# Side-chain requirements of a minibinder for a bacterial myrcene/ocimene synthase

A helical surface that mixes hydrophobic side chains with acids and other polar groups poses a chemical problem: a partner must cover the nonpolar area while compensating any polar group it removes from water. The target here, a bacterial sequence designated myrcene/ocimene synthase (possibly a single domain), presents such a surface beside a short loop.

Target sequence: MRLFSGKVVPLAEELITALVENKDIECESKHEATLDLQAVFHSYLQSEREATEKAKDILQARGLPQSEFSRIRRLAAEQKGIKVGEDVLDYLLDQLIEMLLHSHNIDEVFGEDHDLRRRMRPVLRKYLELDEALDAEVRSKLRHVQEGSRTWEVEYKRVMDDIQRRKGLV

Starting minibinder, 73 residues: EKIGDLYREEFREIARLAGESLEAARRQFQEFIRRHAGGDGKLAFLFQAHFPRALMSAFPPEEALRRFQAIMS

A model of the two together, with the target as the first chain:
Amino acid sequence: MRLFSGKVVPLAEELITALVENKDIECESKHEATLDLQAVFHSYLQSEREATEKAKDILQARGLPQSEFSRIRRLAAEQKGIKVGEDVLDYLLDQLIEMLLHSHNIDEVFGEDHDLRRRMRPVLRKYLELDEALDAEVRSKLRHVQEGSRTWEVEYKRVMDDIQRRKGLV
Amino acid sequence: EKIGDLYREEFREIARLAGESLEAARRQFQEFIRRHAGGDGKLAFLFQAHFPRALMSAFPPEEALRRFQAIMS
């Protein structure tokens, strides 16, 4: 699971719309409330970028194989006080709820914690699971290349980067 | 008390500084975090989310993001 920077605006808009339409929150300006949630996502993306870069530096400095990247990235993320991978969904729900409770653009929060999570989870999951669909698409384009080979690693990164740019995800 | 109300003027001042000097804004933001969050990582993250929100009020969205990233780097 991963948040794409190109999806921050539509994700925040969809979350605020769902919360307002179901009367979980009250706000005078949906636009201002949307900007509040965008700020949560941008703050997360900055910390996630720093954790990713730290993990790359650790792999290089210690001569670790690329297979260790996910483990090292999770450790770097924990040092920064954020979650990545399968824990990102619940982590972001926590941060979104804190913003809803603390923003002056949110006049009232009527929903209880579990109601807010139930409302937001399917919306957030839809956007966070986009990376899994892209992985499947890239693998489909590379099925004639042996997975785990150096050629596969290079082509996977190239094709994935290209698809992300074409879809406006980055 | 809502954090967005308590510290609104300080966030606006830091955002205004970001229009003049990114280094001055970075120093004042780091000082703000030290002063008001202490060692509380959860509170520090909440302030870090409120700060880019203040930049979005002071600048066009893309410019606000560039300034936020530069300040945090």

All structures and binding effects described here are computed estimates that still require experimental confirmation. Each candidate adds one mutation to the running best, initially the starting design, and is compared with it.

1. Under L65->M, the interface is predicted to become weaker. In binder helix 4, L65 rests against target H42, whereas the methionine candidate has no reliable pose. A compact, branched side chain may suit this contact better than a flexible one.

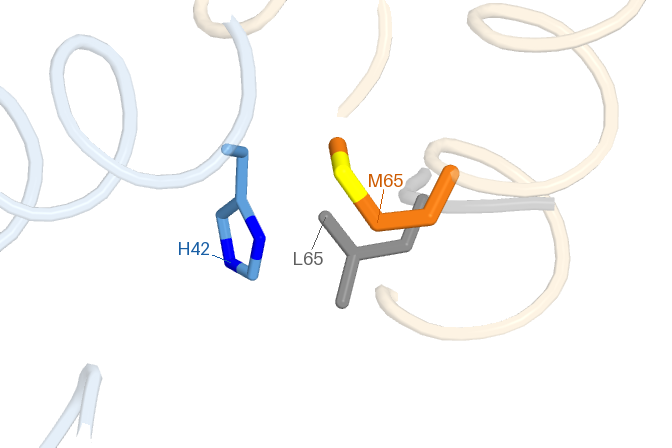
L65->M beside target H42, with the old side chain gray, the new one orange and target residues blue. Here and below, any dashes link polar atoms that lie close in one sampled model; the text goes by what most predictions agree on, which may be fewer bonds.

2. The computed consequence of R53->F is a large loss in complex formation. From binder helix 3, R53 forms salt bridges with target E32 and D36 and leans on L35. The candidate cannot be placed confidently, plausibly because phenylalanine leaves both acids unpaired.

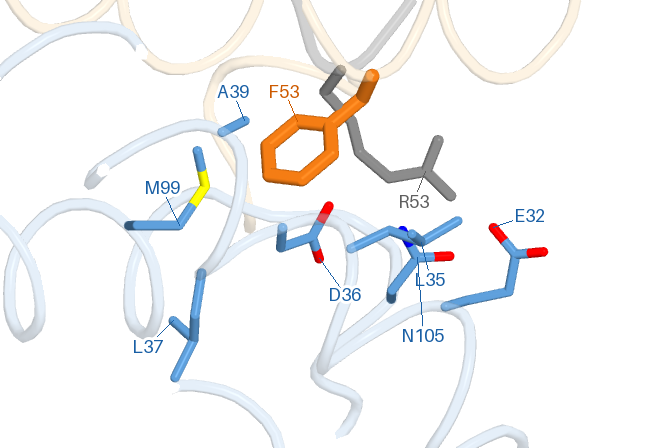
R53->F laid onto the earlier design's pose, near target E32, L35 and D36.

3. For K2->E, the model reports greatly impaired binding. Binder loop residue K2 lies against target H102 and hydrogen-bonds to the backbone of S103 and I106. No dependable pose emerges with glutamate, whose carboxylate may be unwelcome among backbone carbonyls and near target D107.

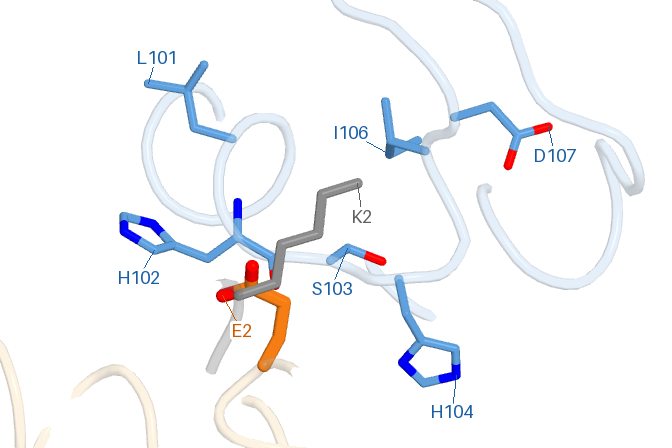
K2->E with target H102, S103, I106 and D107.

4. In this binder, M56->F is expected to reduce binding. M56, in helix 3, contacts target L35. The candidate's placement is uncertain, but a rigid ring may fit there less readily than methionine.

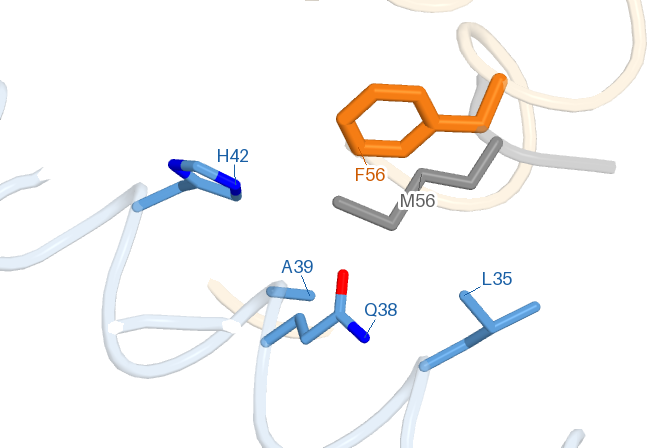
M56->F with target L35, Q38 and A39.

5. All told, the H50->E candidate is predicted to bind far more weakly. Binder H50, also in helix 3, sits on target M99. Glutamate yields no trustworthy arrangement, perhaps because burying a charge against this nonpolar neighbour is costly.

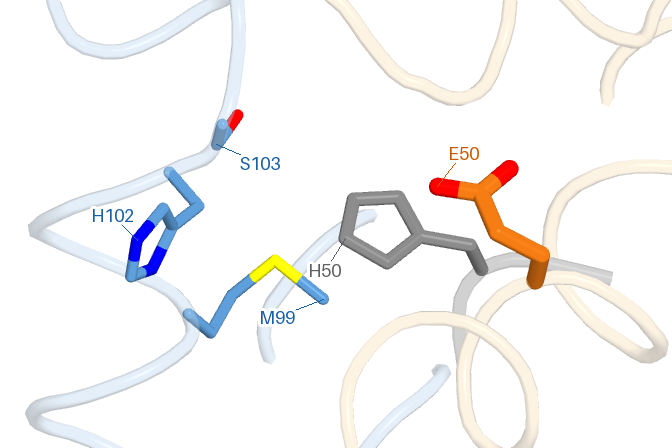
H50->E with target M99, H102 and S103.

6. If R53->N is applied, modelled binding goes down sharply. The complex is left poorly defined. Although polar, asparagine is short and neutral, and probably cannot replace arginine's bridges to target E32 and D36.

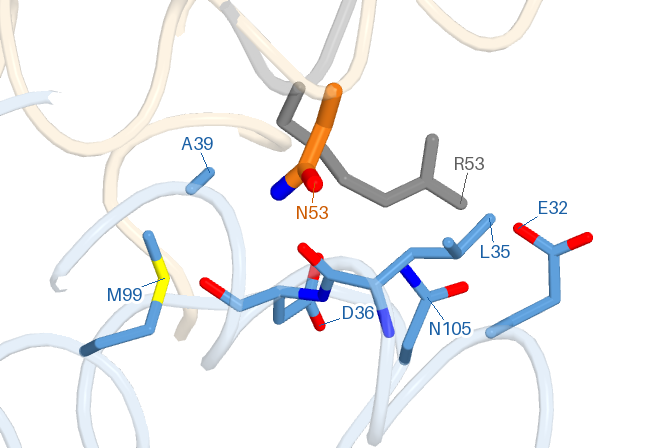
R53->N superimposed on the earlier design's pose, near target E32 and D36.

7. Under H50->F, the predicted interface becomes much stronger. Where histidine meets only target M99, phenylalanine also reaches H102 and S103, suggesting that a larger, nonpolar ring covers this patch better. Binder M56 gains contact with target A39, while binder K2 loses its hydrogen bond to target S103. This candidate becomes the running best.

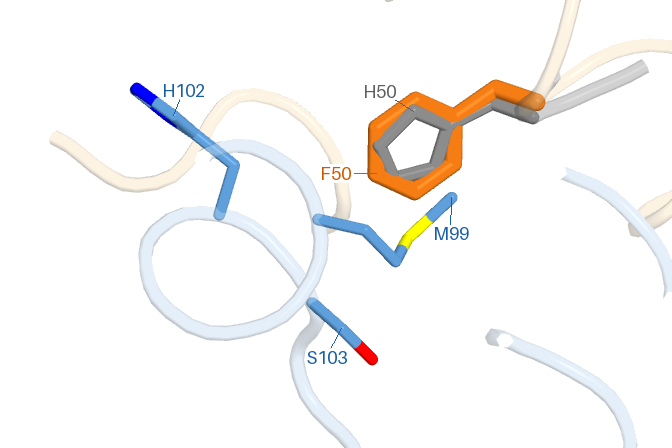
H50->F with target M99, H102 and S103.

8. R53->E brings a large computed loss in complex formation. Arginine in the running best pairs with target E32 and D36 and touches L35 and A39. Glutamate gives no credible pose, consistent with repulsion replacing attraction.

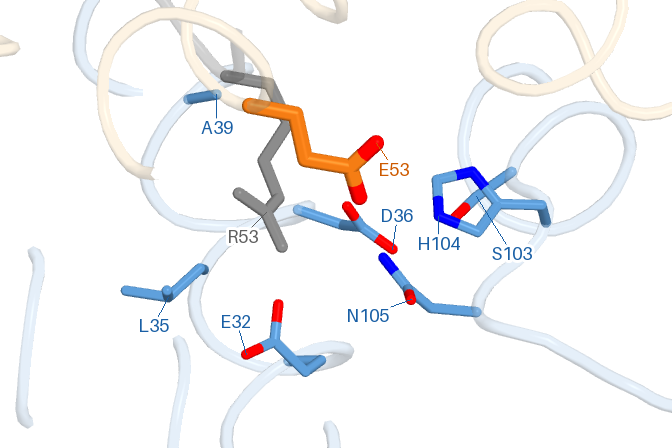
R53->E laid onto the earlier design's pose, near target E32 and D36.

9. The model indicates impaired binding for M56->A. Methionine touches target L35, Q38 and A39, whereas alanine keeps no persistent contact. Binder Q48 gains hydrogen bonds to target S43 and S47, but these apparently fail to repay the lost packing.

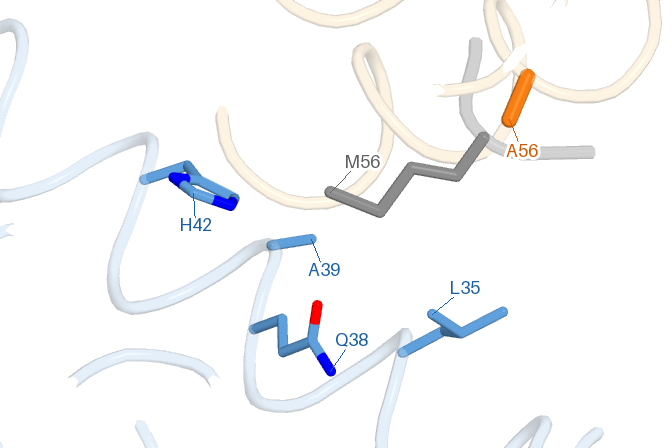
M56->A with target L35, Q38 and A39.

10. In this binder, K2->Y greatly reduces predicted binding. Lysine's packing against target H102 and hydrogen bond to the I106 backbone give way to glancing contacts with H102, S103, I106 and D107. Binder I3 also loses its backbone hydrogen bond to target H102, so the bulky ring may unsettle the binder's N-terminus.

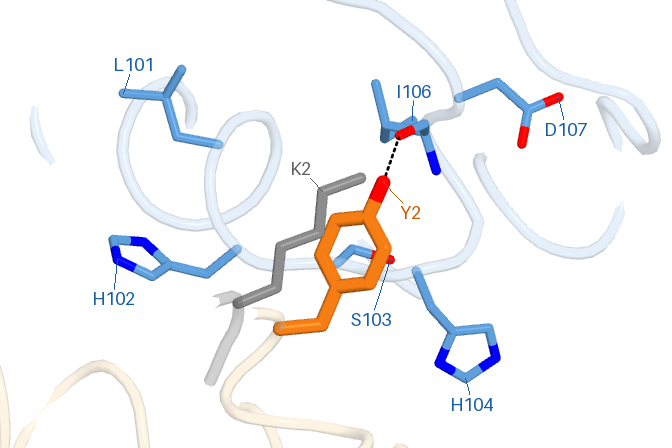
K2->Y with target H102, S103, I106 and D107.

11. Overall, the R53->W candidate is expected to bind much more weakly. No convincing pose is found. Tryptophan offers ample surface for target L35 and A39, but bulk seemingly cannot substitute for charge pairing with E32 and D36.

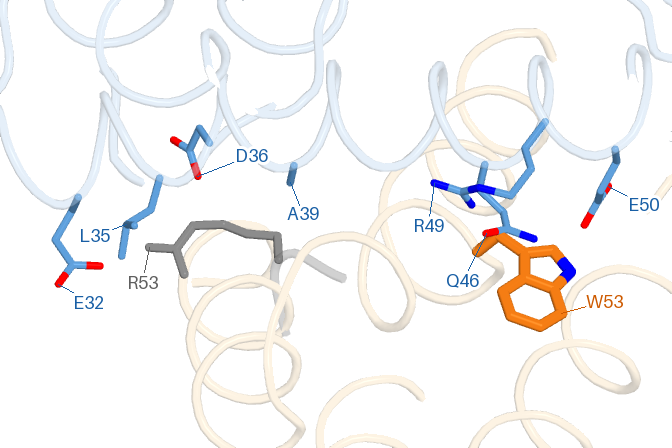
R53->W superimposed on the earlier design's pose, near target E32, L35 and D36.

12. If D5->R is introduced, predicted binding goes down. Both residues, in binder helix 1, merely graze target H104, while binder F45 exchanges contact with target Y91 for V40. These contacts do not clearly explain the decline.

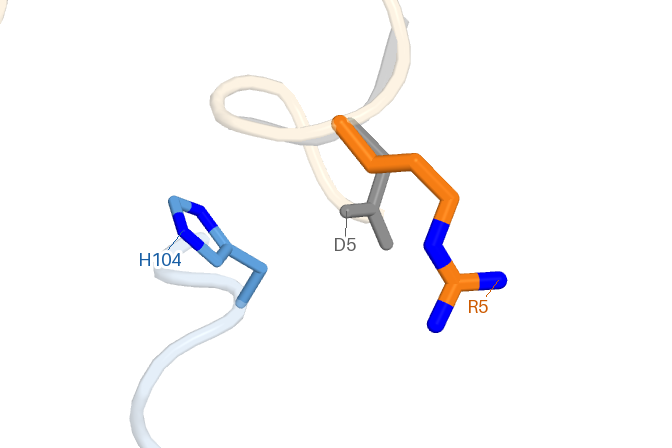
D5->R beside target H104.

13. Under R8->K, the modelled interface becomes neither appreciably stronger nor weaker. R8, in binder helix 1, rests on target H104, while lysine makes no lasting contact, suggesting that this interaction contributes little. The running best keeps arginine.

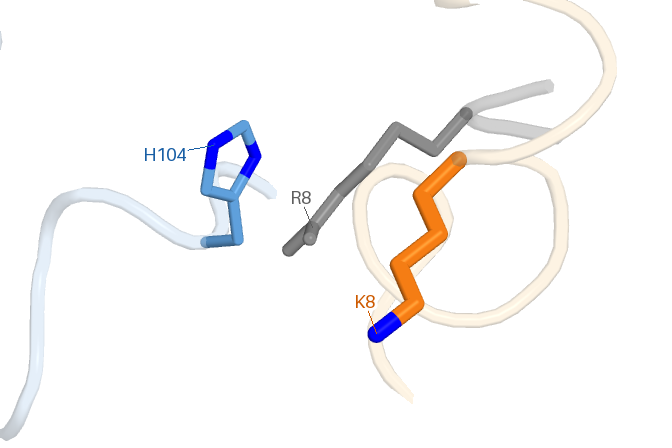
R8->K beside target H104.

14. The computed consequence of P52->Y is a gain in complex formation. Proline touches target A39, and tyrosine extends that contact to H42. Binder K2 and Q48 gain hydrogen bonds to target S103 and S43, respectively; binder F45 trades target Y91 for V40, and binder M56 leaves target A39. Both the wider coverage and the removal of proline from helix 3 may help. The mutation is carried forward.

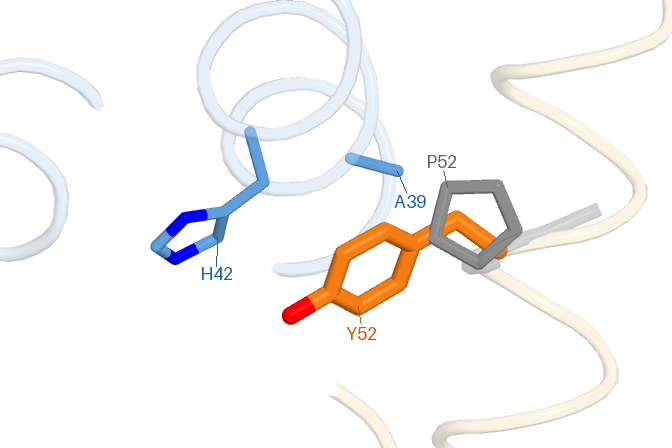
P52->Y with target A39 and H42.

15. For K2->H, the model reports impaired binding. Histidine retains the H102 contact and S103 backbone bond on the target and adds packing against S103 and H104, but gives up the I106 bond. Binder I3 again loses its backbone bond to target H102. These losses appear to outweigh new hydrogen bonds from binder D5 to target H104 and binder R53 to target E32.

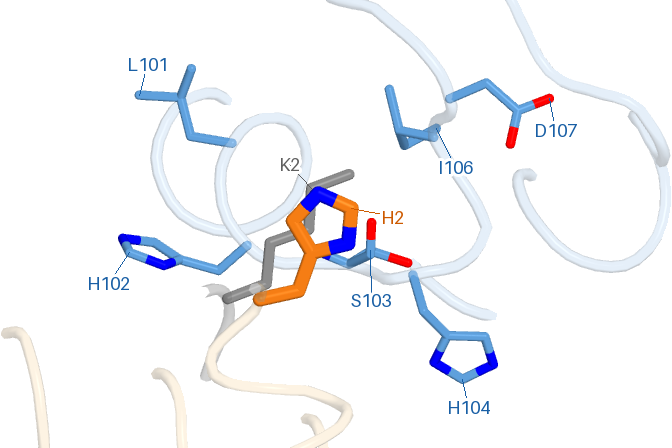
K2->H with target H102, S103, H104 and I106.

16. In this binder, S57->D is predicted to boost binding. Serine, in helix 3, has no stable target contact, and aspartate sits near the like-charged target E32, so direct contacts do not explain the gain. The effect may be indirect: binder R53 gains a hydrogen bond to the target E32 backbone, losing packing but keeping its salt bridge with D36, and binder M56 regains target A39. The mutation joins the running best.

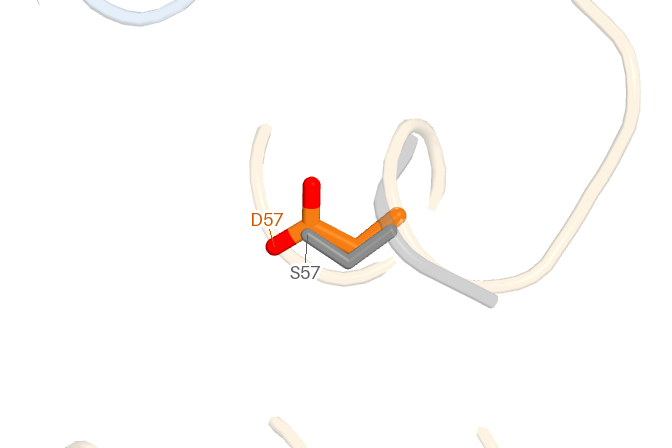
S57->D, with no target residue close enough to be drawn.

17. All told, the R8->L candidate is expected to bind about as well as the running best. Leucine, like arginine, lies against target H104, implying that charge matters little here. The mutation is not retained.

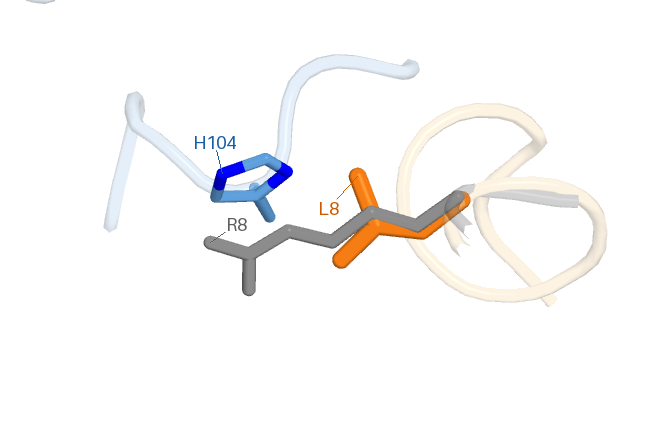
R8->L beside target H104.

18. If F68->S is applied, computed binding stays essentially flat. In binder helix 4, ring packing against target S43 and Q46 gives way to hydrogen bonds with Q46. Binder L46 gains contact with target M99, while binder Q69 loses target Q46. These exchanges may roughly cancel, and the running best is unchanged.

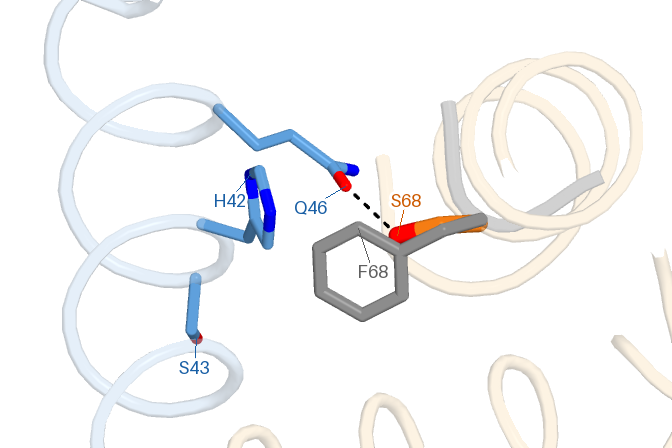
F68->S with target H42, S43 and Q46.

The best design overall carries H50->F/P52->Y/S57->D and is predicted to bind far better than the starting design, through a confidently modelled interface.

Final sequence: EKIGDLYREEFREIARLAGESLEAARRQFQEFIRRHAGGDGKLAFLFQAFFYRALMDAFPPEEALRRFQAIMS

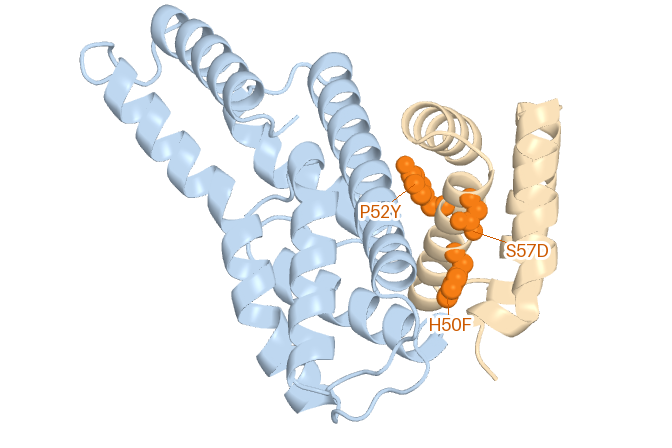
The whole final complex, with the target pale blue, the binder pale orange and side chains that differ from the start as orange spheres.

Against this target, the predictions favor an interface built on binder helix 3. They prefer phenylalanine at position 50 over target M99, H102 and S103, tyrosine at 52 against target A39 and H42, arginine at 53 pairing with target E32 and D36, and flexible methionine at 56 on target L35. Aspartate is favored at 57, for unclear reasons. A second anchor is binder K2, whose long, cationic side chain appears to suit the target loop while the neighbouring binder backbone bonds to target H102. Binder K42, F45, L46 and A49 also line the interface, although their preferences remain untested.

Binder positions 8 and 68 tolerate the replacements tried. The predictions disfavor acid at 2, 50 or 53, rings at 2, 53 or 56, and shortening to asparagine at 53 or alanine at 56, as well as arginine at 5 and methionine at 65. Aromatic bulk thus appears useful where it extends existing packing, and costly where it displaces salt bridges or hydrogen bonds to the target backbone.